The target is a DNA-binding protein from a Caldilineaceae bacterium.

Target sequence: MHAKLPIATLTTEEWIVPSQGELEQFFAELASKLISVQQAADASGFQPSHIRNLLVTQRLLGIKLGRDWWTTRDAVEMYVQSERRPGPKTD

Starting nanobody, numbered sequentially along the chain: QVQLVETGGGLVQPGGSLRLSCTASGFTLNNFIITWYRQAPGKQRELVAVIAVGLGFTNYTDSVRGRFTISRDNTKNMVYLQMNSLKPEDTAVYYCNVFGDDSWGQGTQVTVSS

This is the structural model for those sequences.
């Protein structure tokens, strides 16, 4: 109720689970598929700065959460596939 | 710096429908998570719906599930909130926002009244 109450329900809810339900379910599903820029770099062999540039220029599918970019393993694999086979795609 | 504009509000009777639009300028929505919130007079802003635009993941607060649908139009850089079976308790100013951003537009008024 009052601002800055130290009670576990307010502080814990702000910090641990600010919303139970819809947003939590949404982010749980999303989190099961998202990988970080570093993880994408590790999986692809590209530098993290290159991955960020691909995300910023929309050549790699992803999303921005706050200041950080995120992508998916499937998106990285699709990009790497297209990079290895420039020209007509058969897959 | 993101700039979103909400449109499509109006006065409707209970049971009616409206489609709200969230239009981005200066950036593409594909890389963002877009939320719709609403605020009735004297109440706090509450979540209505959320979409990870480029990935197509969505969710809704329980009070609107089955009645509202959030979607996108890739060709127009817009996100929509289709509101069906409207009830008086849906009366509020509706806002769209980029998740994680604290800049808010003016919103669009929805009034459901006989």
């Amino acid at each position: 109720m009052h601002a800055k109450l130290p009670i576990a329900t307010l502080t814990t809810e702000e910090w641990i689970v600010p919303s139970q339900g819809e947003l939590e379910q949404f982010f749980a599903e999303l989190a099961s598929k998202l990988i970080s820029v570093q993880q994408a770099a590790d999986a692809s062999g590209f530098q993290p700065s290159h991955i960020r540039n691909l995300l910023v220029t929309q050549r790699l599918l992803g999303i921005k959460l706050g200041r950080d970019w995120w992508t998916t393993r499937d998106a990285v694999e699709m990009y790497v596939q297209s990079e290895r086979r420039p020209g007509p795609k058969t897959d | 710096q993101v700039q979103l504009v909400e449109t499509g509000g109006g006065l409707v009777q209970p049971g009616g429908s409206l489609r709200l639009s969230c239009t981005a300028s200066g950036f593409t929505l594909n890389n963002f998570i877009i939320t719709w919130y609403r605020q009735a007079p004297g109440k706090q802003r509450e979540l209505v719906a959320v979409i990870a635009v480029g990935l197509g993941f969505t969710n809704y607060t329980d009070s609107v599930r089955g009645r509202f649908t959030i979607s996108r139009d890739n060709t127009k850089n817009m996100v929509y909130l289709q509101m069906n079976s409207l009830k008086p308790e849906d009366t509020a100013v509706y806002y769209c926002n980029v998740f994680g951003d604290d800049s808010w537009g003016q919103g669009t008024q929805v009034t459901v009244s006989s």

All structures and binding effects described here are predicted by computation, and none has been measured.

The first trial, F32T in the nanobody's CDR1, is predicted to improve binding. Phe32 only grazes target Ile63 and Lys64, and the smaller Thr32 only grazes Ile63. However, the nanobody shifts on the target, and its Leu55 gains packing against target Leu61 and Thr72. The benefit may therefore come from removing a bulky ring and letting CDR2 settle. This variant becomes the working design.

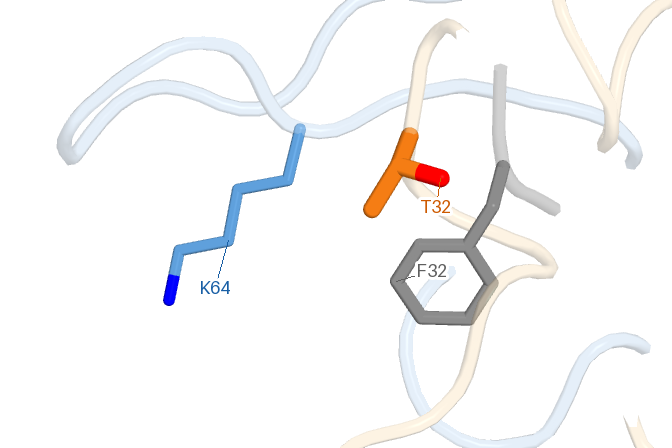
F32T beside target Lys64, with the old side chain in gray, the new one in orange and target residues in blue. Here and below, any dashes link polar atoms that lie close in one sampled model; a bond that most other predictions lack is treated as absent in the text.

With F57L in CDR2, predicted affinity decreases. Phe57 lies against Glu29, Leu30 and Lys33 on a target helix, whereas leucine retains only Leu30. The pose moves, adding a hydrogen bond from binder Thr61 to target Glu22 but separating binder Asn30 from target Gln58. Leucine probably covers this stretch of helix less well than the broad ring. Phe57 stays.

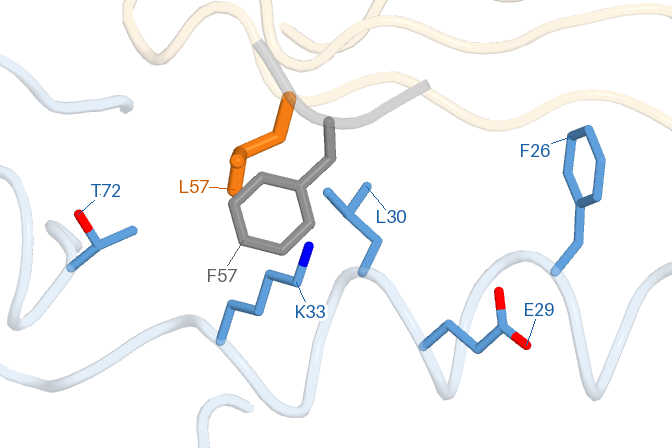
F57L with target Phe26, Glu29, Leu30 and Lys33.

F57K is predicted to impair binding severely. No reliable pose emerges, so the lysine's contacts are unknown. Although target Glu29 could offer a salt bridge, the position also faces nonpolar Leu30 and positively charged Lys33, which plausibly make a poor setting for another positive charge. The mutation is discarded.

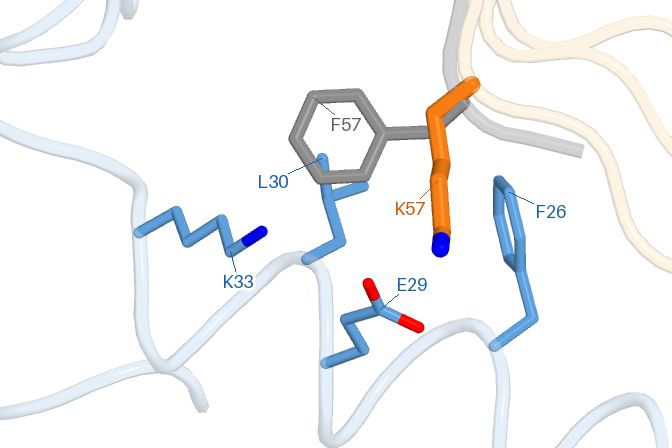
F57K, overlaid on the earlier design's pose, with target Glu29, Leu30 and Lys33.

Under F57N, predicted affinity falls sharply, again without a dependable model of the complex. Asparagine is short, polar and uncharged, so charge alone cannot account for the losses at this position. The likelier requirement is a hydrophobic surface to cover target Leu30 and the aliphatic stem of Lys33. The working design is unchanged.

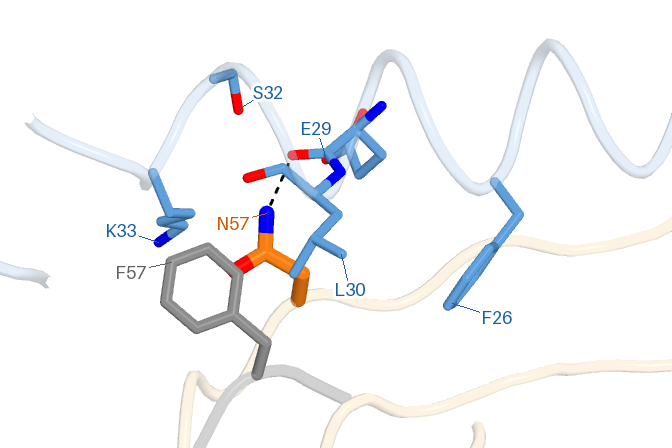
F57N with target Glu29, Leu30 and Lys33.

The next trial combines V50T, A52S and F57L in CDR2 with F99I in CDR3, and predicted affinity decreases greatly. In the working design, Val50 rests on target Leu23 and Phe26, Ala52 lightly touches Phe26 and Ile63, and Phe99 meets Leu10 and Phe27. The variant cannot be placed with confidence. Bringing hydroxyl groups to this nonpolar surface may be costly, and F57L is already unfavorable alone, but the blame cannot be apportioned. None of the four is kept.

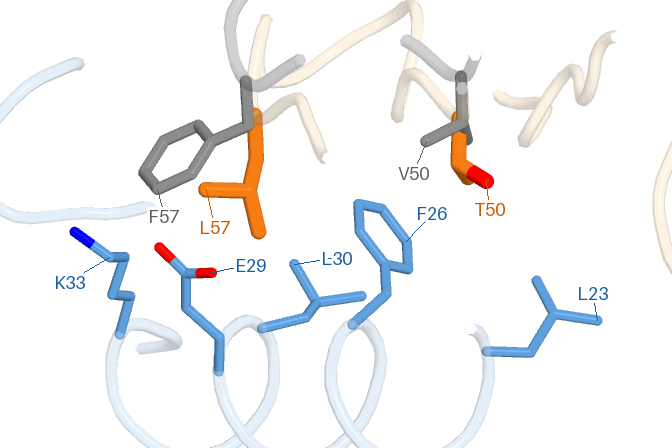
F57L and V50T with target Leu23, Phe26, Glu29, Leu30 and Lys33.

G54A in CDR2 increases predicted affinity. Like the glycine, Ala54 merely brushes target Leu61 and Gly62, so direct packing does not explain the gain. Hydrogen bonds appear elsewhere, from binder Asn31 to the backbone of target Gly62 and from binder Thr61 to target Glu22. Alanine restricts the backbone more than glycine and may steady the loop. It joins Thr32 in the working design.

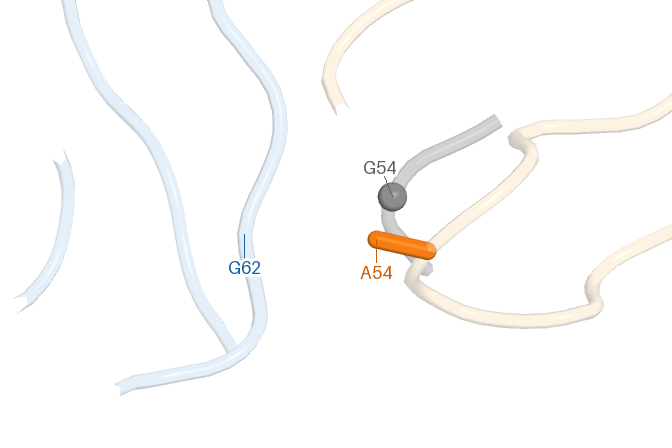
G54A beside target Gly62.

I33L in CDR1 is predicted to impair binding. Ile33 sits among target Phe26 and Phe27 on the helix and Ile63 and Leu65 on a strand, while leucine barely reaches Phe27 and Leu65. As the pose changes, binder Tyr37 gains target Trp15, but binder Leu47, Val50 and Phe57 lose Glu22, Leu23 and Lys33, respectively. Because the two isomers differ in branching, shape appears to matter here beyond hydrophobicity. Ile33 is retained.

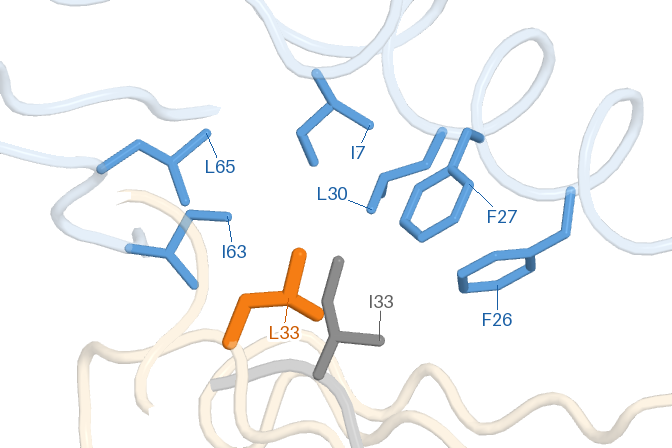
I33L with target Phe26, Phe27, Ile63 and Leu65.

F99Y in CDR3 leaves predicted affinity essentially unchanged. Both rings pack against target Trp15 and Phe27, with tyrosine exchanging Val17 for Leu10. The added hydroxyl finds no hydrogen-bond partner, and the bond between binder Thr61 and target Glu22 disappears at no evident net cost. The working design keeps Phe99.

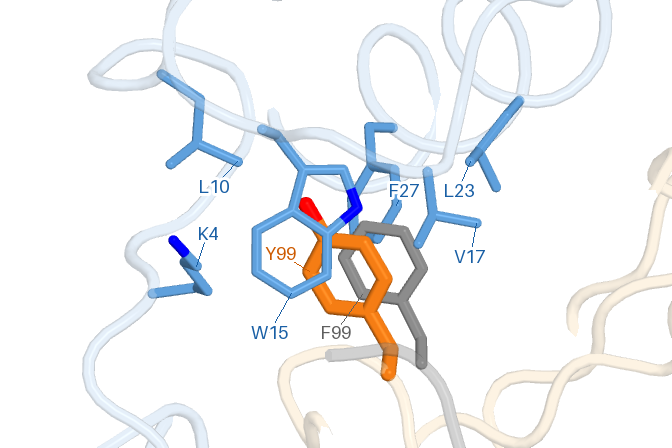
F99Y with target Leu10, Trp15, Val17 and Phe27.

Predicted affinity decreases with F57V. Phe57 now covers target Leu30 and Lys33, whereas valine, in a shifted pose, contacts Phe26, Glu29 and Leu30. Valine preserves the nonpolar character of the position, but in this setting it seems too short to cover Lys33 as well. The mutation is not adopted.

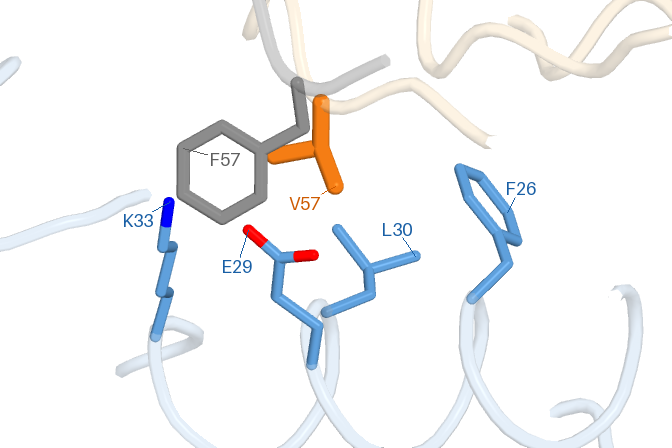
F57V with target Phe26, Glu29, Leu30 and Lys33.

L55W in CDR2 is predicted to impair binding greatly. Leu55 occupies a site formed by target Leu61, Gly62, Ile63 and Thr72. Tryptophan keeps all of these and also reaches Leu30, Leu34 and Thr71, so the contacts alone do not explain the loss. The indole may be too large to fit without strain, a reminder that touching more of the target need not mean fitting it better. Leu55 stays.

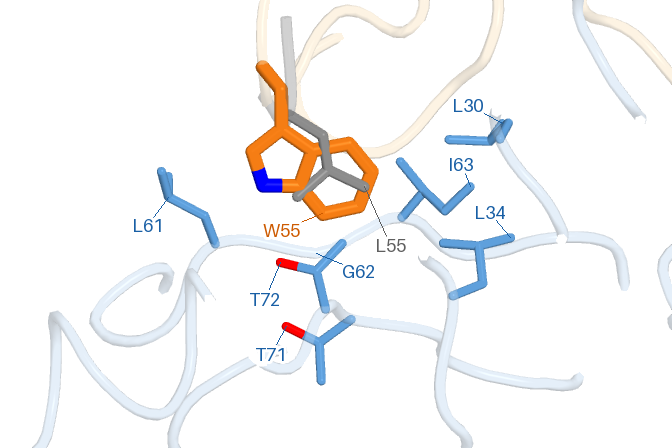
L55W with target Leu30, Leu34, Leu61, Gly62, Ile63, Thr71 and Thr72.

L55S also brings a large decrease in predicted affinity, and the variant has no trustworthy pose. A small, polar serine presumably leaves target Leu61 and Ile63 uncovered. Together with the tryptophan result, this suggests a site that needs a hydrophobic side chain of moderate size. Serine is set aside.

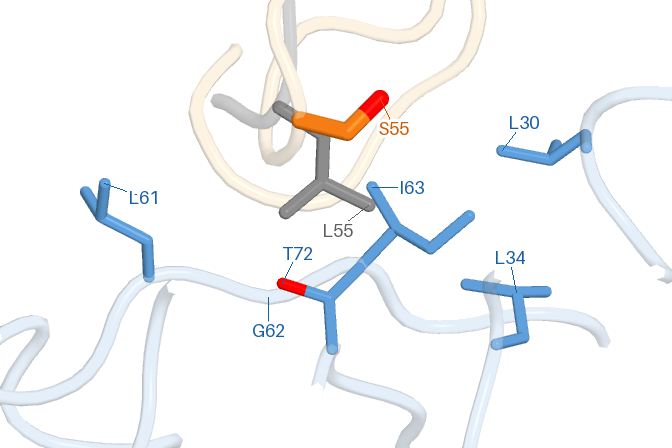
L55S, overlaid on the earlier design's pose, with target Leu61, Gly62, Ile63 and Thr72.

With I33P, predicted affinity drops steeply, and no convincing complex is obtained. Proline probably cannot reproduce the packing of Ile33 against target Phe26, Phe27, Ile63 and Leu65. It also lacks a backbone NH and may distort the end of CDR1. The working design remains as it was.

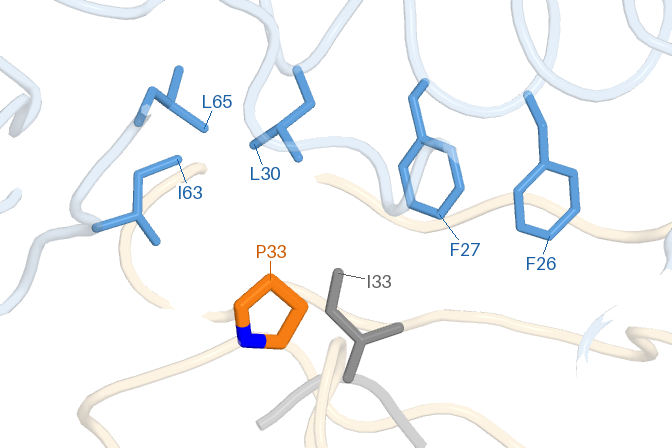
I33P with target Phe26, Phe27, Ile63 and Leu65.

N31T, V50A, F57V and F99Y, introduced together, are predicted to improve binding. Thr31 gives up the hydrogen bond from Asn31 to target Gly62, but keeps the backbone-to-backbone bond with Lys64 and the contact with Trp69, and adds packing on Ile63. Ala50 retains target Phe26 while releasing Leu23. Val57 covers target Leu30 and Lys33, as the phenylalanine did. Tyr99 stays on target Phe27 but leaves Trp15 and Val17 for Leu5 and Pro6, hydrogen-bonding to the Pro6 backbone.

The nanobody as a whole also moves. Its Ile33 trades target Phe26 and Phe27 for Leu30, Thr35 takes up Phe27, Tyr37 meets Trp15, and Asn30 loses Gln58. Since F57V alone is unfavorable and F99Y alone is neutral, the gain may reflect a new seating that suits the set, and no single mutation can be credited. All four enter the working design.

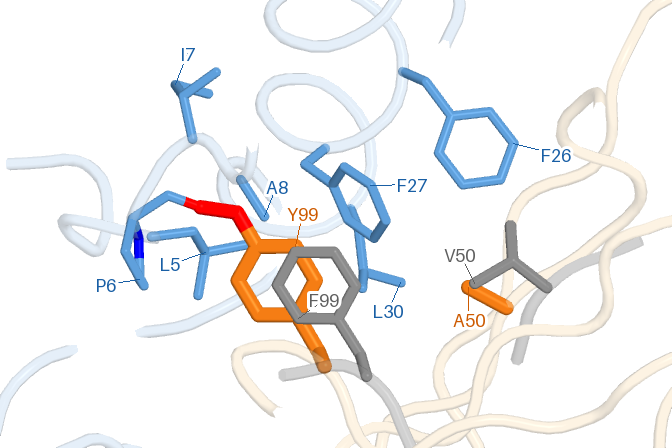
F99Y and V50A with target Leu5, Pro6, Phe26 and Phe27.

L55P is predicted to impair binding markedly. Proline holds on to target Gly62, Ile63 and Thr72 but loses Leu61 and Thr71. The pose shifts, detaching binder Tyr37 and Trp104 from target Trp15, and Tyr99 from Leu5. The short, rigid ring probably underfills the site and reshapes CDR2, with effects across the interface. Leucine is again retained.

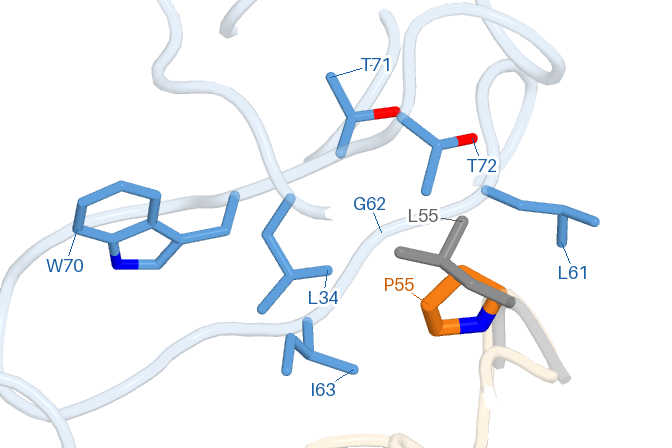
L55P with target Leu61, Gly62, Ile63, Thr71 and Thr72.

T58S in CDR2 makes little difference to predicted affinity. Either residue bonds to target Lys33 through its own backbone, which would explain why the threonine methyl group is dispensable. Binder Trp104 loses contact with target Trp15 without apparent penalty. Thr58 stays.

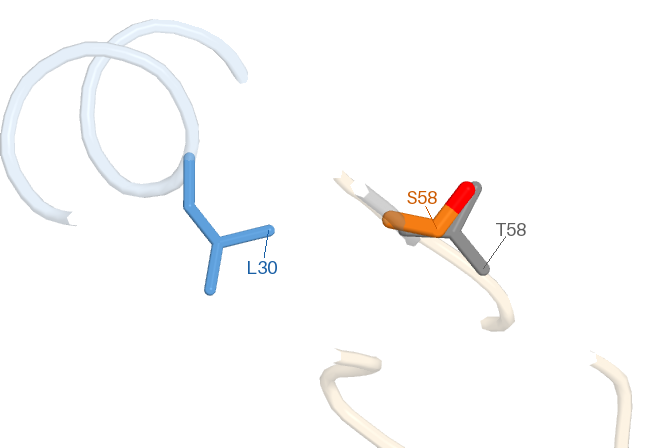
T58S near target Leu30.

After Y99M, predicted affinity is about the same. Methionine gives up target Leu5, Pro6 and the hydrogen bond to the Pro6 backbone, but keeps Phe27 and adds Leu65. A flexible hydrophobic chain can apparently stand in for the ring while Phe27 remains covered. With no gain, the working design keeps Tyr99.

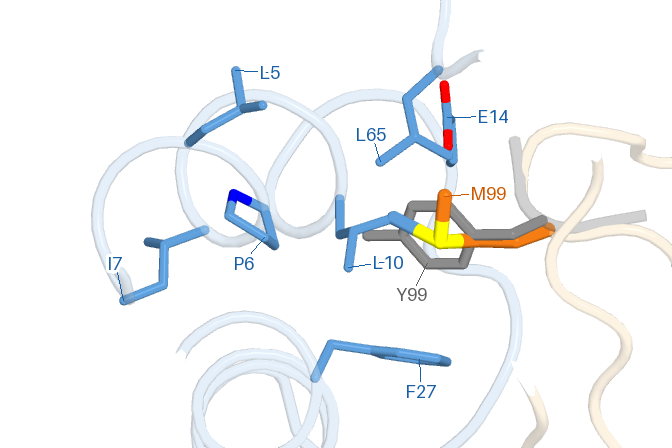
Y99M with target Leu5, Pro6, Phe27 and Leu65.

D101G in CDR3 has no appreciable effect on predicted binding. Neither aspartate nor glycine makes a persistent contact with the target, which is consistent with the charge here mattering little. Asp101 is left in place.

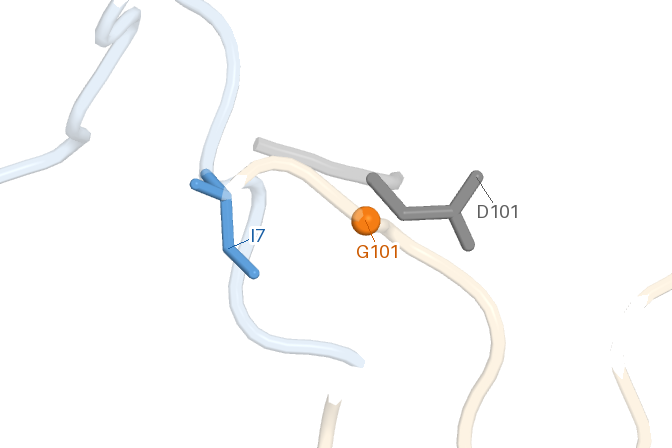
D101G near target Ile7.

The reversion Y99F leaves predicted affinity nearly unchanged. Phenylalanine packs only on target Phe27, losing Leu5, Pro6 and the hydrogen bond, while binder Tyr37 parts from target Trp15. The tyrosine hydroxyl therefore seems to contribute little, even in the pose where it has a partner. Tyr99 is kept.

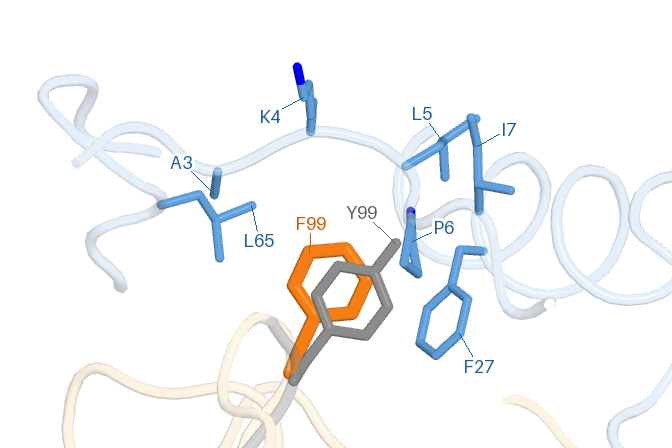
Y99F with target Leu5, Pro6 and Phe27.

The best design overall carries N31T, F32T, V50A, G54A, F57V and F99Y. Its predicted affinity is far higher than that of the starting nanobody, and its interface is modelled with confidence.

Final sequence: QVQLVETGGGLVQPGGSLRLSCTASGFTLNTTIITWYRQAPGKQRELVAAIAVALGVTNYTDSVRGRFTISRDNTKNMVYLQMNSLKPEDTAVYYCNVYGDDSWGQGTQVTVSS

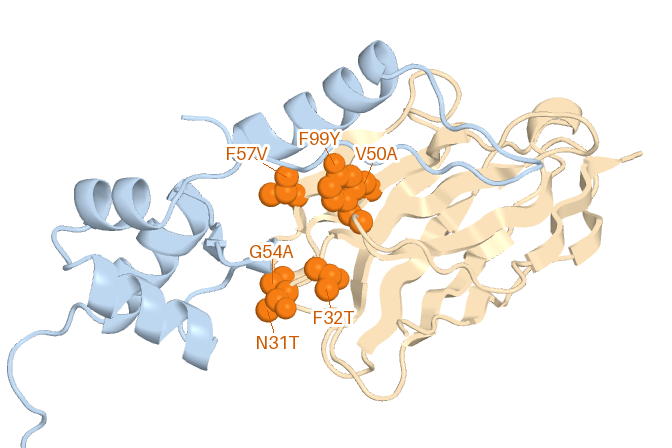
The final complex, with the target in pale blue, the binder in pale orange and the side chains that differ from the start as orange spheres.

The predictions favor a binder that covers the hydrophobic surface formed by the target's helical Phe26, Phe27 and Leu30 and its strand residues Ile63 and Leu65. Binder position 55 prefers a medium-sized aliphatic side chain, leucine among those tried, against target Leu61, Gly62, Ile63 and Thr72. Position 33 prefers β-branched isoleucine between the helix and the strand. Position 57 needs a nonpolar group over target Leu30 and Lys33, with phenylalanine favored over single substitutions and valine serving alongside the changes at 31, 50 and 99. Position 99 accepts phenylalanine, tyrosine or methionine against target Phe27.

Around this core, the predictions favor threonine over phenylalanine at binder position 32 and alanine over glycine at 54, although both barely contact the target. Binder Thr31 and Thr58 supply backbone hydrogen bonds to target Lys64 and Lys33, Asn59 bonds to Glu29 and the Phe26 backbone, and framework Leu47 covers Leu23, Phe26 and Phe27. The changes tried at 58 and 101 matter little. The substitutions to avoid are polar or charged residues at 57, serine or tryptophan at 55, leucine at 33, and proline at either 33 or 55.